The target was CcmA, an integral membrane protein from Cytophagales involved in cell shape determination.

Target sequence: MFNKLEEKKSATEMVSSTNVISKETKIVGDIRAAGNIRIEGQLEGLVESKTKIVIGDSATIKGNLQSPEMEISGKVEGEVTCSGTLYLTKTAVILGNISTQKLVIENGATFNGDCRMDAKAGMNSKSGPHEEKSQKQLVSA

Starting minibinder sequence: SFFTEKQIASLEKSFKENGKLIFDSKDFSGKQISSFYKFKQESGDYNFFEALKKYYEEIKKNQ

Predicted complex (target, then binder):
Amino acid sequence: MFNKLEEKKSATEMVSSTNVISKETKIVGDIRAAGNIRIEGQLEGLVESKTKIVIGDSATIKGNLQSPEMEISGKVEGEVTCSGTLYLTKTAVILGNISTQKLVIENGATFNGDCRMDAKAGMNSKSGPHEEKSQKQLVSA
Amino acid sequence: SFFTEKQIASLEKSFKENGKLIFDSKDFSGKQISSFYKFKQESGDYNFFEALKKYYEEIKKNQ
Repeated sequence: MFNKLEEKKSATEMVSSTNVISKETKIVGDIRAAGNIRIEGQLEGLVESKTKIVIGDSATIKGNLQSPEMEISGKVEGEVTCSGTLYLTKTAVILGNISTQKLVIENGATFNGDCRMDAKAGMNSKSGPHEEKSQKQLVSA
Repeated sequence: SFFTEKQIASLEKSFKENGKLIFDSKDFSGKQISSFYKFKQESGDYNFFEALKKYYEEIKKNQ
């Protein structure tokens, strides 16, 4: 009884595996989930998802976020650790440090802190070597 | 400059085509991004390219 259903049941299961924290809800503590987590309210603590975290434009997070994929439109004070793609929309405000493999930023997003973009922060798969190119020549003109 | 000419061209292309700045770890270091955003914060600029222009103009004044 593995839910390998194509479209219909998969969509239904996707909806029921999405965790939503409504606007004006405040949580002090940690949330850990295998499925998606969307936060529209306030949270103080750790948010961890094995799939994706979405922080809405009204949300305020004090603490740490950890997930392979993230979309942030609200305010985060703390550490953002993303092993894949971190997307900051135009309303995002990040006060703290970011670690990710790919960073996508819309005009308007604010970031104050350090960013690390190491290859190991992304995937550990060997799809490509470290891209260790010999220094052919730096042509600045 | 915070970025090479090639990196700036890539970012400008992404912005004009997608409205976004795209930084891949294969092409950019975190230090470059952090340093530029600290400069933007100090200058109060919200637009990536306007902040770069302001920085470039300050460098030219210093000759």

All structures and binding outcomes described here were computed rather than measured.

## Mutant 1

Predicted affinity following L21M+I33G+N47K decreased sharply relative to the starting design, and no reliable pose emerged. In the binder's second helix, I33 had rested against target L103, C115 and M117. Glycine probably emptied this hydrophobic site and loosened the helix, although its effect was not isolated.

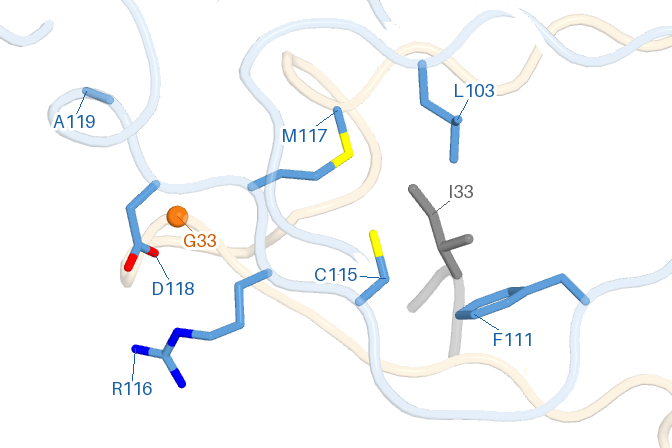
I33G overlaid on the earlier pose near target L103, C115 and M117, with the old side chain gray, the new residue orange and target residues blue. In every panel, a dashed line is a polar contact in that particular model; the text counts only contacts that most of the models share.

## Mutant 2

I33L+Y37H was a predicted loser for binding. Binder L33 retained only target M117, while binder H37 kept target F111 but exchanged I105 for C115. The pose shifted, suggesting that the altered helix face fitted this hydrophobic surface less well.

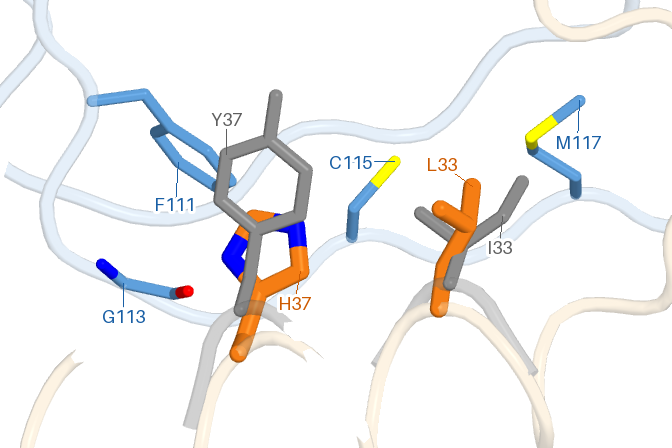
Y37H and I33L near target F111, C115 and M117, with the old binder overlaid on the new pose.

## Mutant 3

With F23Y+G30L+Y46A applied, modelled binding was greatly reduced. Binder Y23 preserved the contacts of phenylalanine, and position 46 remained peripheral. Binder L30 reached target I98 and L103, while binder I33 lost target C115 and M117. The added bulk at position 30 may have displaced its helical neighbour.

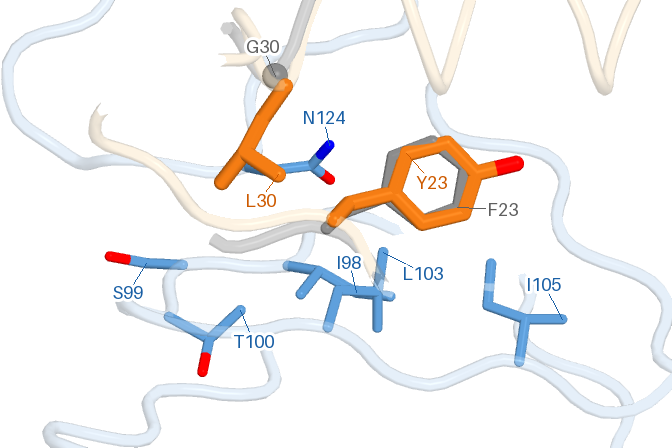
F23Y and G30L near target I98, L103 and I105, with the old binder overlaid on the new pose.

## Mutant 4

With F23S introduced, computed affinity fell steeply, and the binder could not be placed with confidence. Binder F23 had formed a backbone hydrogen bond with target L103 and laid its ring against L103 and I105. Serine offers the same backbone, so the missing hydrophobic ring was the likely cause.

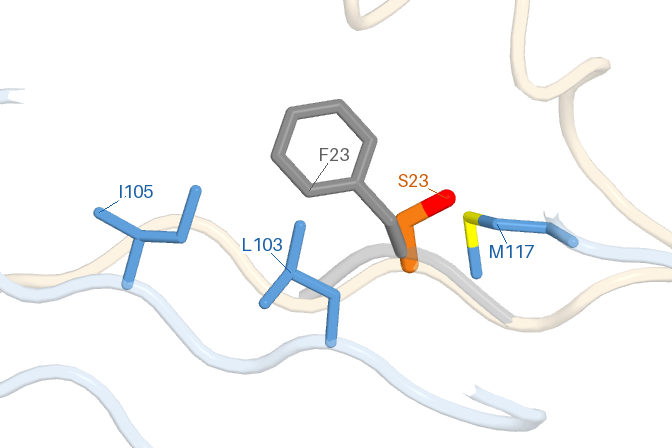
F23S overlaid on the earlier pose near target L103, I105 and M117.

## Mutant 5

Predicted affinity following S34L decreased relative to the running best. Binder S34 had touched target D114 and hydrogen-bonded to the backbone of C115. Leucine kept the D114 contact but, lacking a hydroxyl, lost the bond, which plausibly explained the decline.

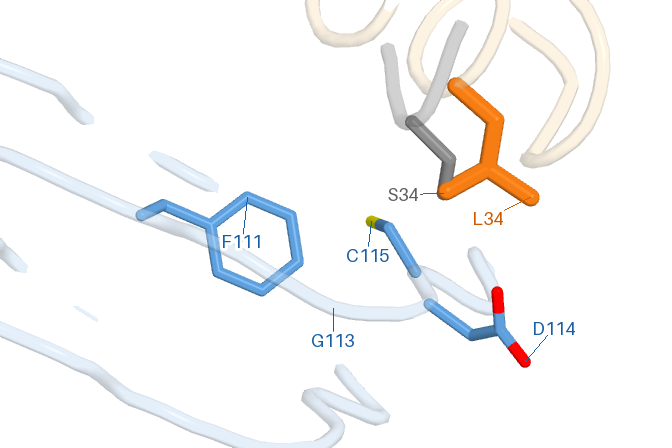
S34L beside target D114 and C115.

## Mutant 6

S25F+S34N was a heavy loser in predicted binding and gave no dependable pose. Binder S25 had hydrogen-bonded to the backbone of target Q101, and binder S34 to that of C115. Larger residues may have fitted poorly so near the target backbone, though either mutation could have been responsible.

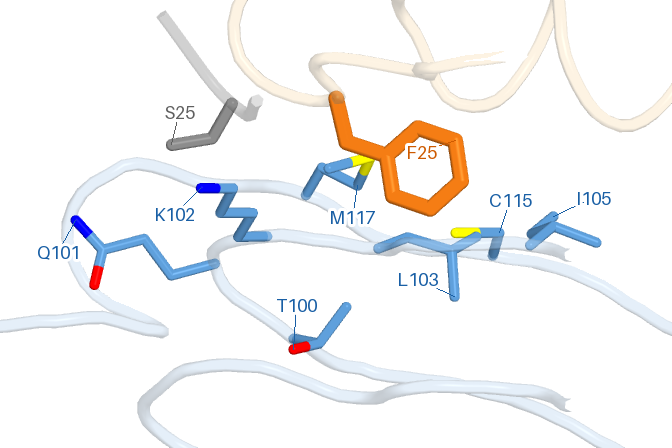
S25F overlaid on the earlier pose near target Q101 and M117.

## Mutant 7

With L21M+Y46T applied, modelled binding was enhanced, and this mutant became the running best. On the binder's strand, M21 kept the backbone bond to target I105 and added contacts with E106 and N107. Binder position 46 only grazed the target before and after. Methionine's flexible reach may have helped, but neither mutation was tested alone.

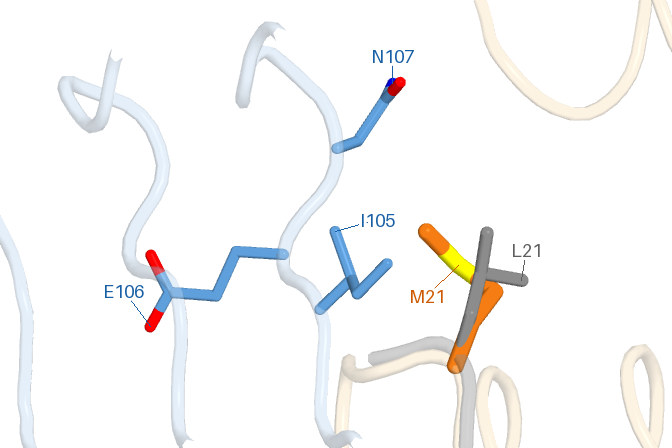
L21M beside target I105, E106 and N107.

## Mutant 8

With F3M+D45I introduced, computed affinity fell. Neither binder loop position contacted the target consistently before or after, so direct contacts did not explain the result. Indirectly, binder K20, M21 and I22 lost target Y87, N107 and K102, respectively, while other contacts formed.

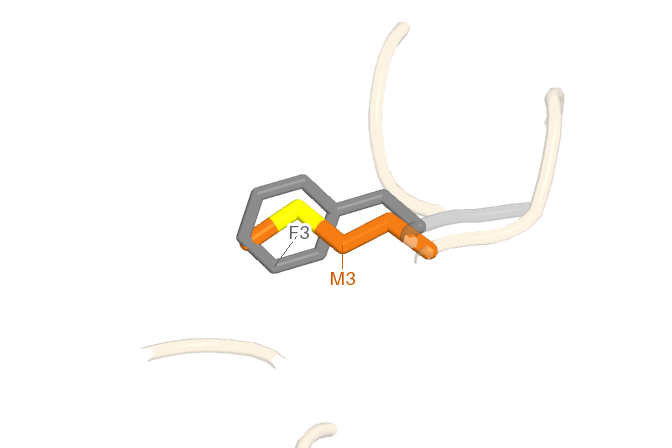
F3M, with the old binder overlaid on the new pose and no target residue near enough to draw.

## Mutant 9

Predicted affinity following F15L decreased relative to the running best. Neither side chain at this position in the binder's first helix engaged the target steadily. The strand lost the same contacts as in mutant 8, perhaps through altered packing within the binder.

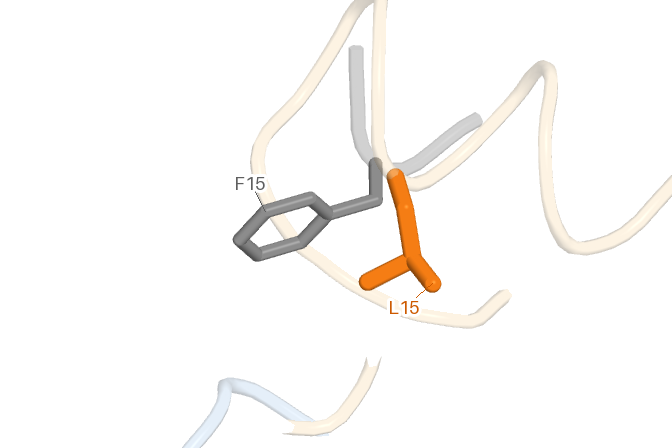
F15L, with no target residue near enough to draw.

## Mutant 10

K26D+I33V+F48Y was a predicted loser by a wide margin. The shorter binder V33 lost target L103, binder Y48 added packing against target N107, and binder position 26 still had no lasting target contact. These modest changes did not account for so large a decline.

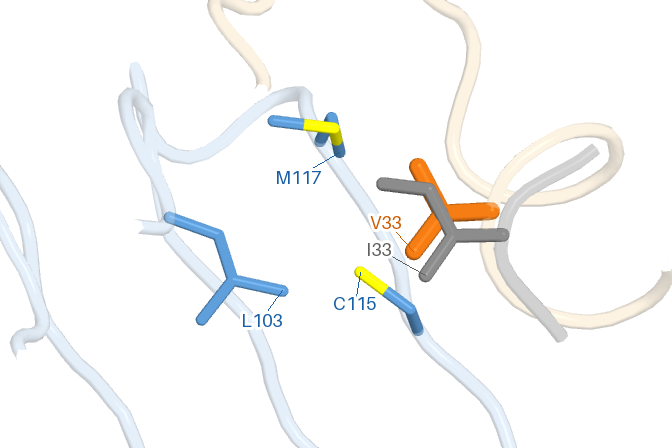
I33V beside target L103, C115 and M117.

## Mutant 11

With I22W+F23A+N47R applied, modelled binding was greatly reduced, leaving the pose uncertain. Binder I22 had lain against target K102 and V104, whereas binder N47 was marginal. Removal of the F23 ring probably sufficed, as in mutant 4, although the bulky tryptophan may have contributed.

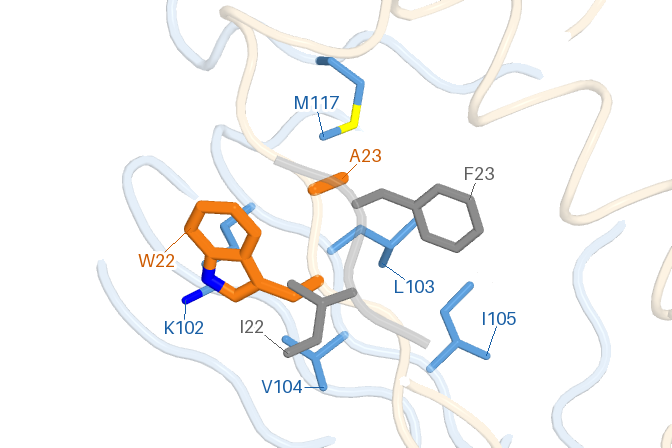
F23A and I22W overlaid on the earlier pose near target K102, L103, V104 and I105.

## Mutant 12

With I22Q+F23V+D24E introduced, computed affinity fell sharply, and no convincing complex formed. Binder D24 had only brushed the target. Valine at binder position 23 was hydrophobic but probably too short to replace the ring, and polar Q22 may have been a poor partner for target V104.

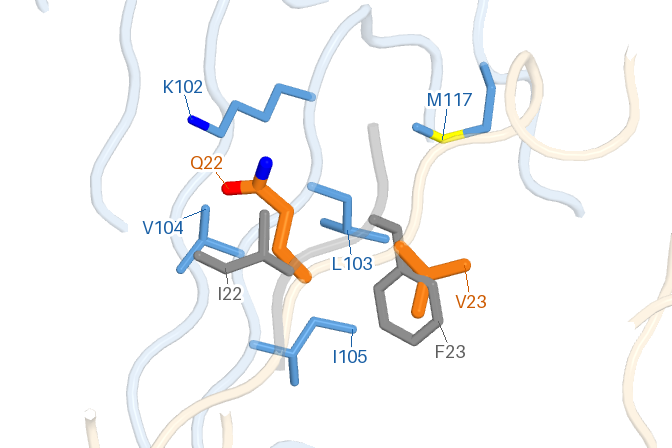
F23V and I22Q overlaid on the earlier pose near target K102, L103, V104 and I105.

## Mutant 13

Predicted affinity following F15L+I33V+F48Y increased, and all three mutations were carried forward. In the binder's third helix, Y48 kept its backbone bond to target N107, settled against I105, N107 and G108, and hydrogen-bonded to the A109 backbone. Binder L15 and G19 also engaged target N107, while V33 retained only target C115.

F15L had been unfavorable alone, as had I33V+F48Y alongside K26D. The gain therefore appeared to depend on the combination, possibly because it positioned the tyrosine hydroxyl to reach target A109.

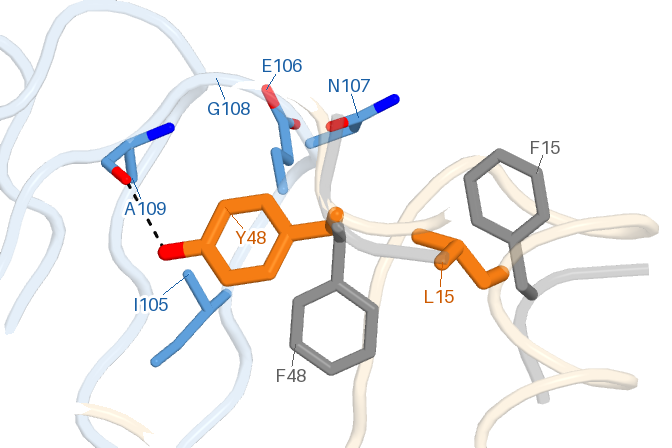
F48Y and F15L beside target I105, N107, G108 and A109.

## Mutant 14

Y37M was a predicted winner for binding and joined the running best. Binder M37 covered target I105 and F111, as tyrosine had. Binder M21 gained target I105, while I22 lost target K102 and Y48 lost target G108. A flexible, nonpolar side chain may have conformed better to this hydrophobic patch than a rigid ring.

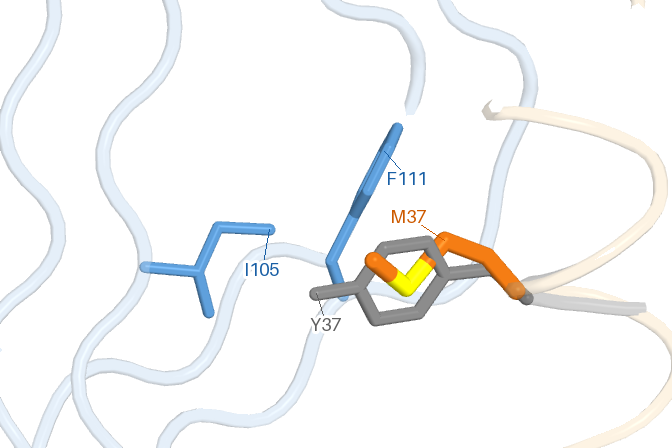
Y37M beside target I105 and F111.

## Mutant 15

With S34A+Y48F+F49H applied, modelled binding was greatly reduced. Binder positions 34 and 48 each lost a hydroxyl, along with their hydrogen bonds to the backbones of target C115 and A109. These losses were the likeliest cause, although F49H, at the interface margin, could also have disturbed the binder's third helix.

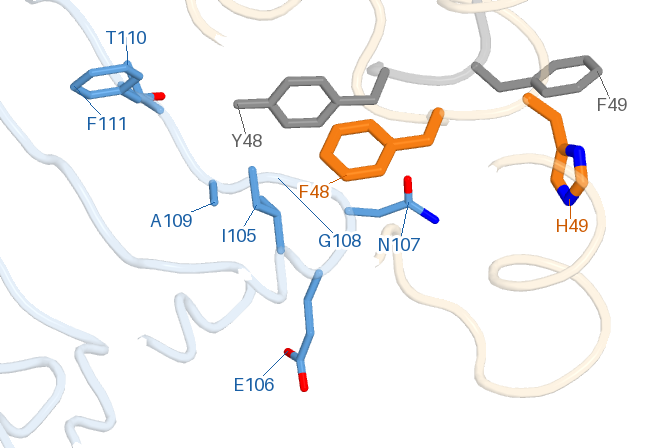
Y48F and F49H near target I105, N107 and A109.

## Mutant 16

With F23D+Y48K introduced, computed affinity fell steeply, and no reliable pose remained. Both binder rings had contacted target I105, with F23 also covering target L103 and M117. Burying charged side chains against this nonpolar surface was probably costly.

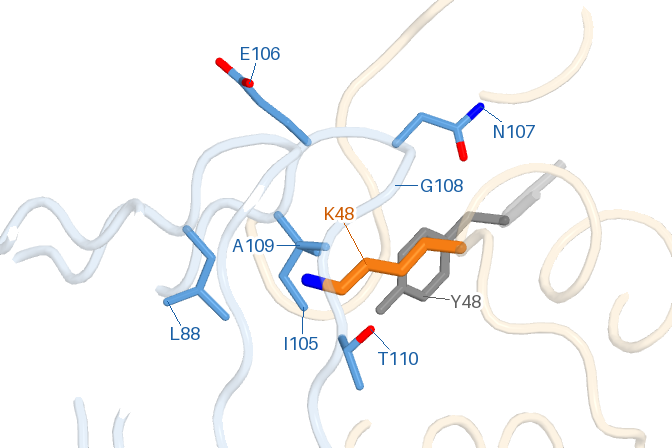
Y48K overlaid on the earlier pose near target I105, N107 and A109.

## Mutant 17

Predicted affinity following S25K+G30R decreased greatly relative to the running best. Binder K25 kept its backbone pairing with target Q101 but lost serine's additional hydrogen bond and its contact with target M117. Binder R30 pressed against target R116, which glycine had scarcely reached, probably causing repulsion between the positive charges.

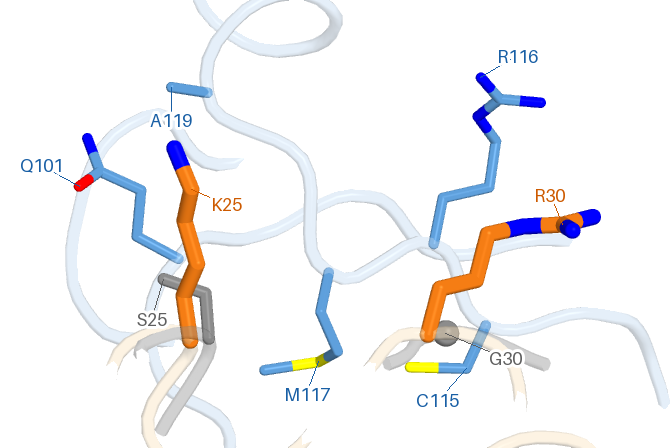
S25K and G30R beside target Q101, R116 and M117.

## Final design

Mutant 14 was the overall best. It carried F15L+L21M+I33V+Y37M+Y46T+F48Y, and its predicted binding was far better than that of the starting design, with a confidently modelled interface.

Final sequence: SFFTEKQIASLEKSLKENGKMIFDSKDFSGKQVSSFMKFKQESGDTNYFEALKKYYEEIKKNQ

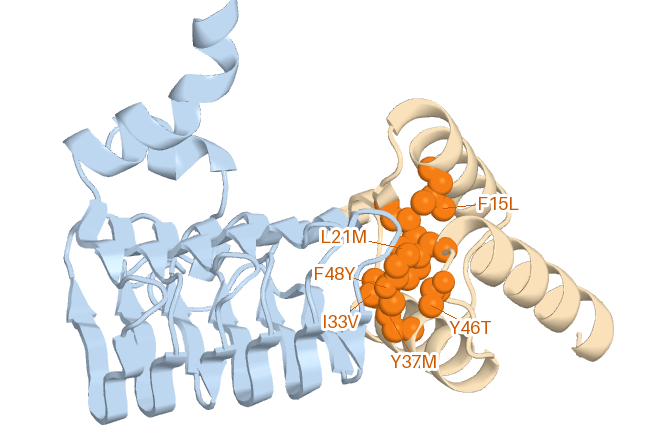
The final complex, with the target pale blue, the binder pale orange and side chains that differ from the start as orange spheres.

The predictions favored a binder that paired its backbone with target Q101, L103, I105 and N107 and covered the adjoining hydrophobic surface. Binder F23 supplied the central aromatic ring against target L103, I105 and M117, supported by methionine at 37 and nonpolar side chains at 21, 22 and 33. Hydroxyl groups on binder S25, S34 and Y48 bonded to the target backbone, with Y48 favored in combination with L15 and V33.

The predictions argued against small or charged residues at binder position 23 and against replacing S34. Evidence from combined mutations, and therefore less certain, also disfavored glycine at 33, bulk or positive charge at 25 and 30, and removal of the Y48 hydroxyl.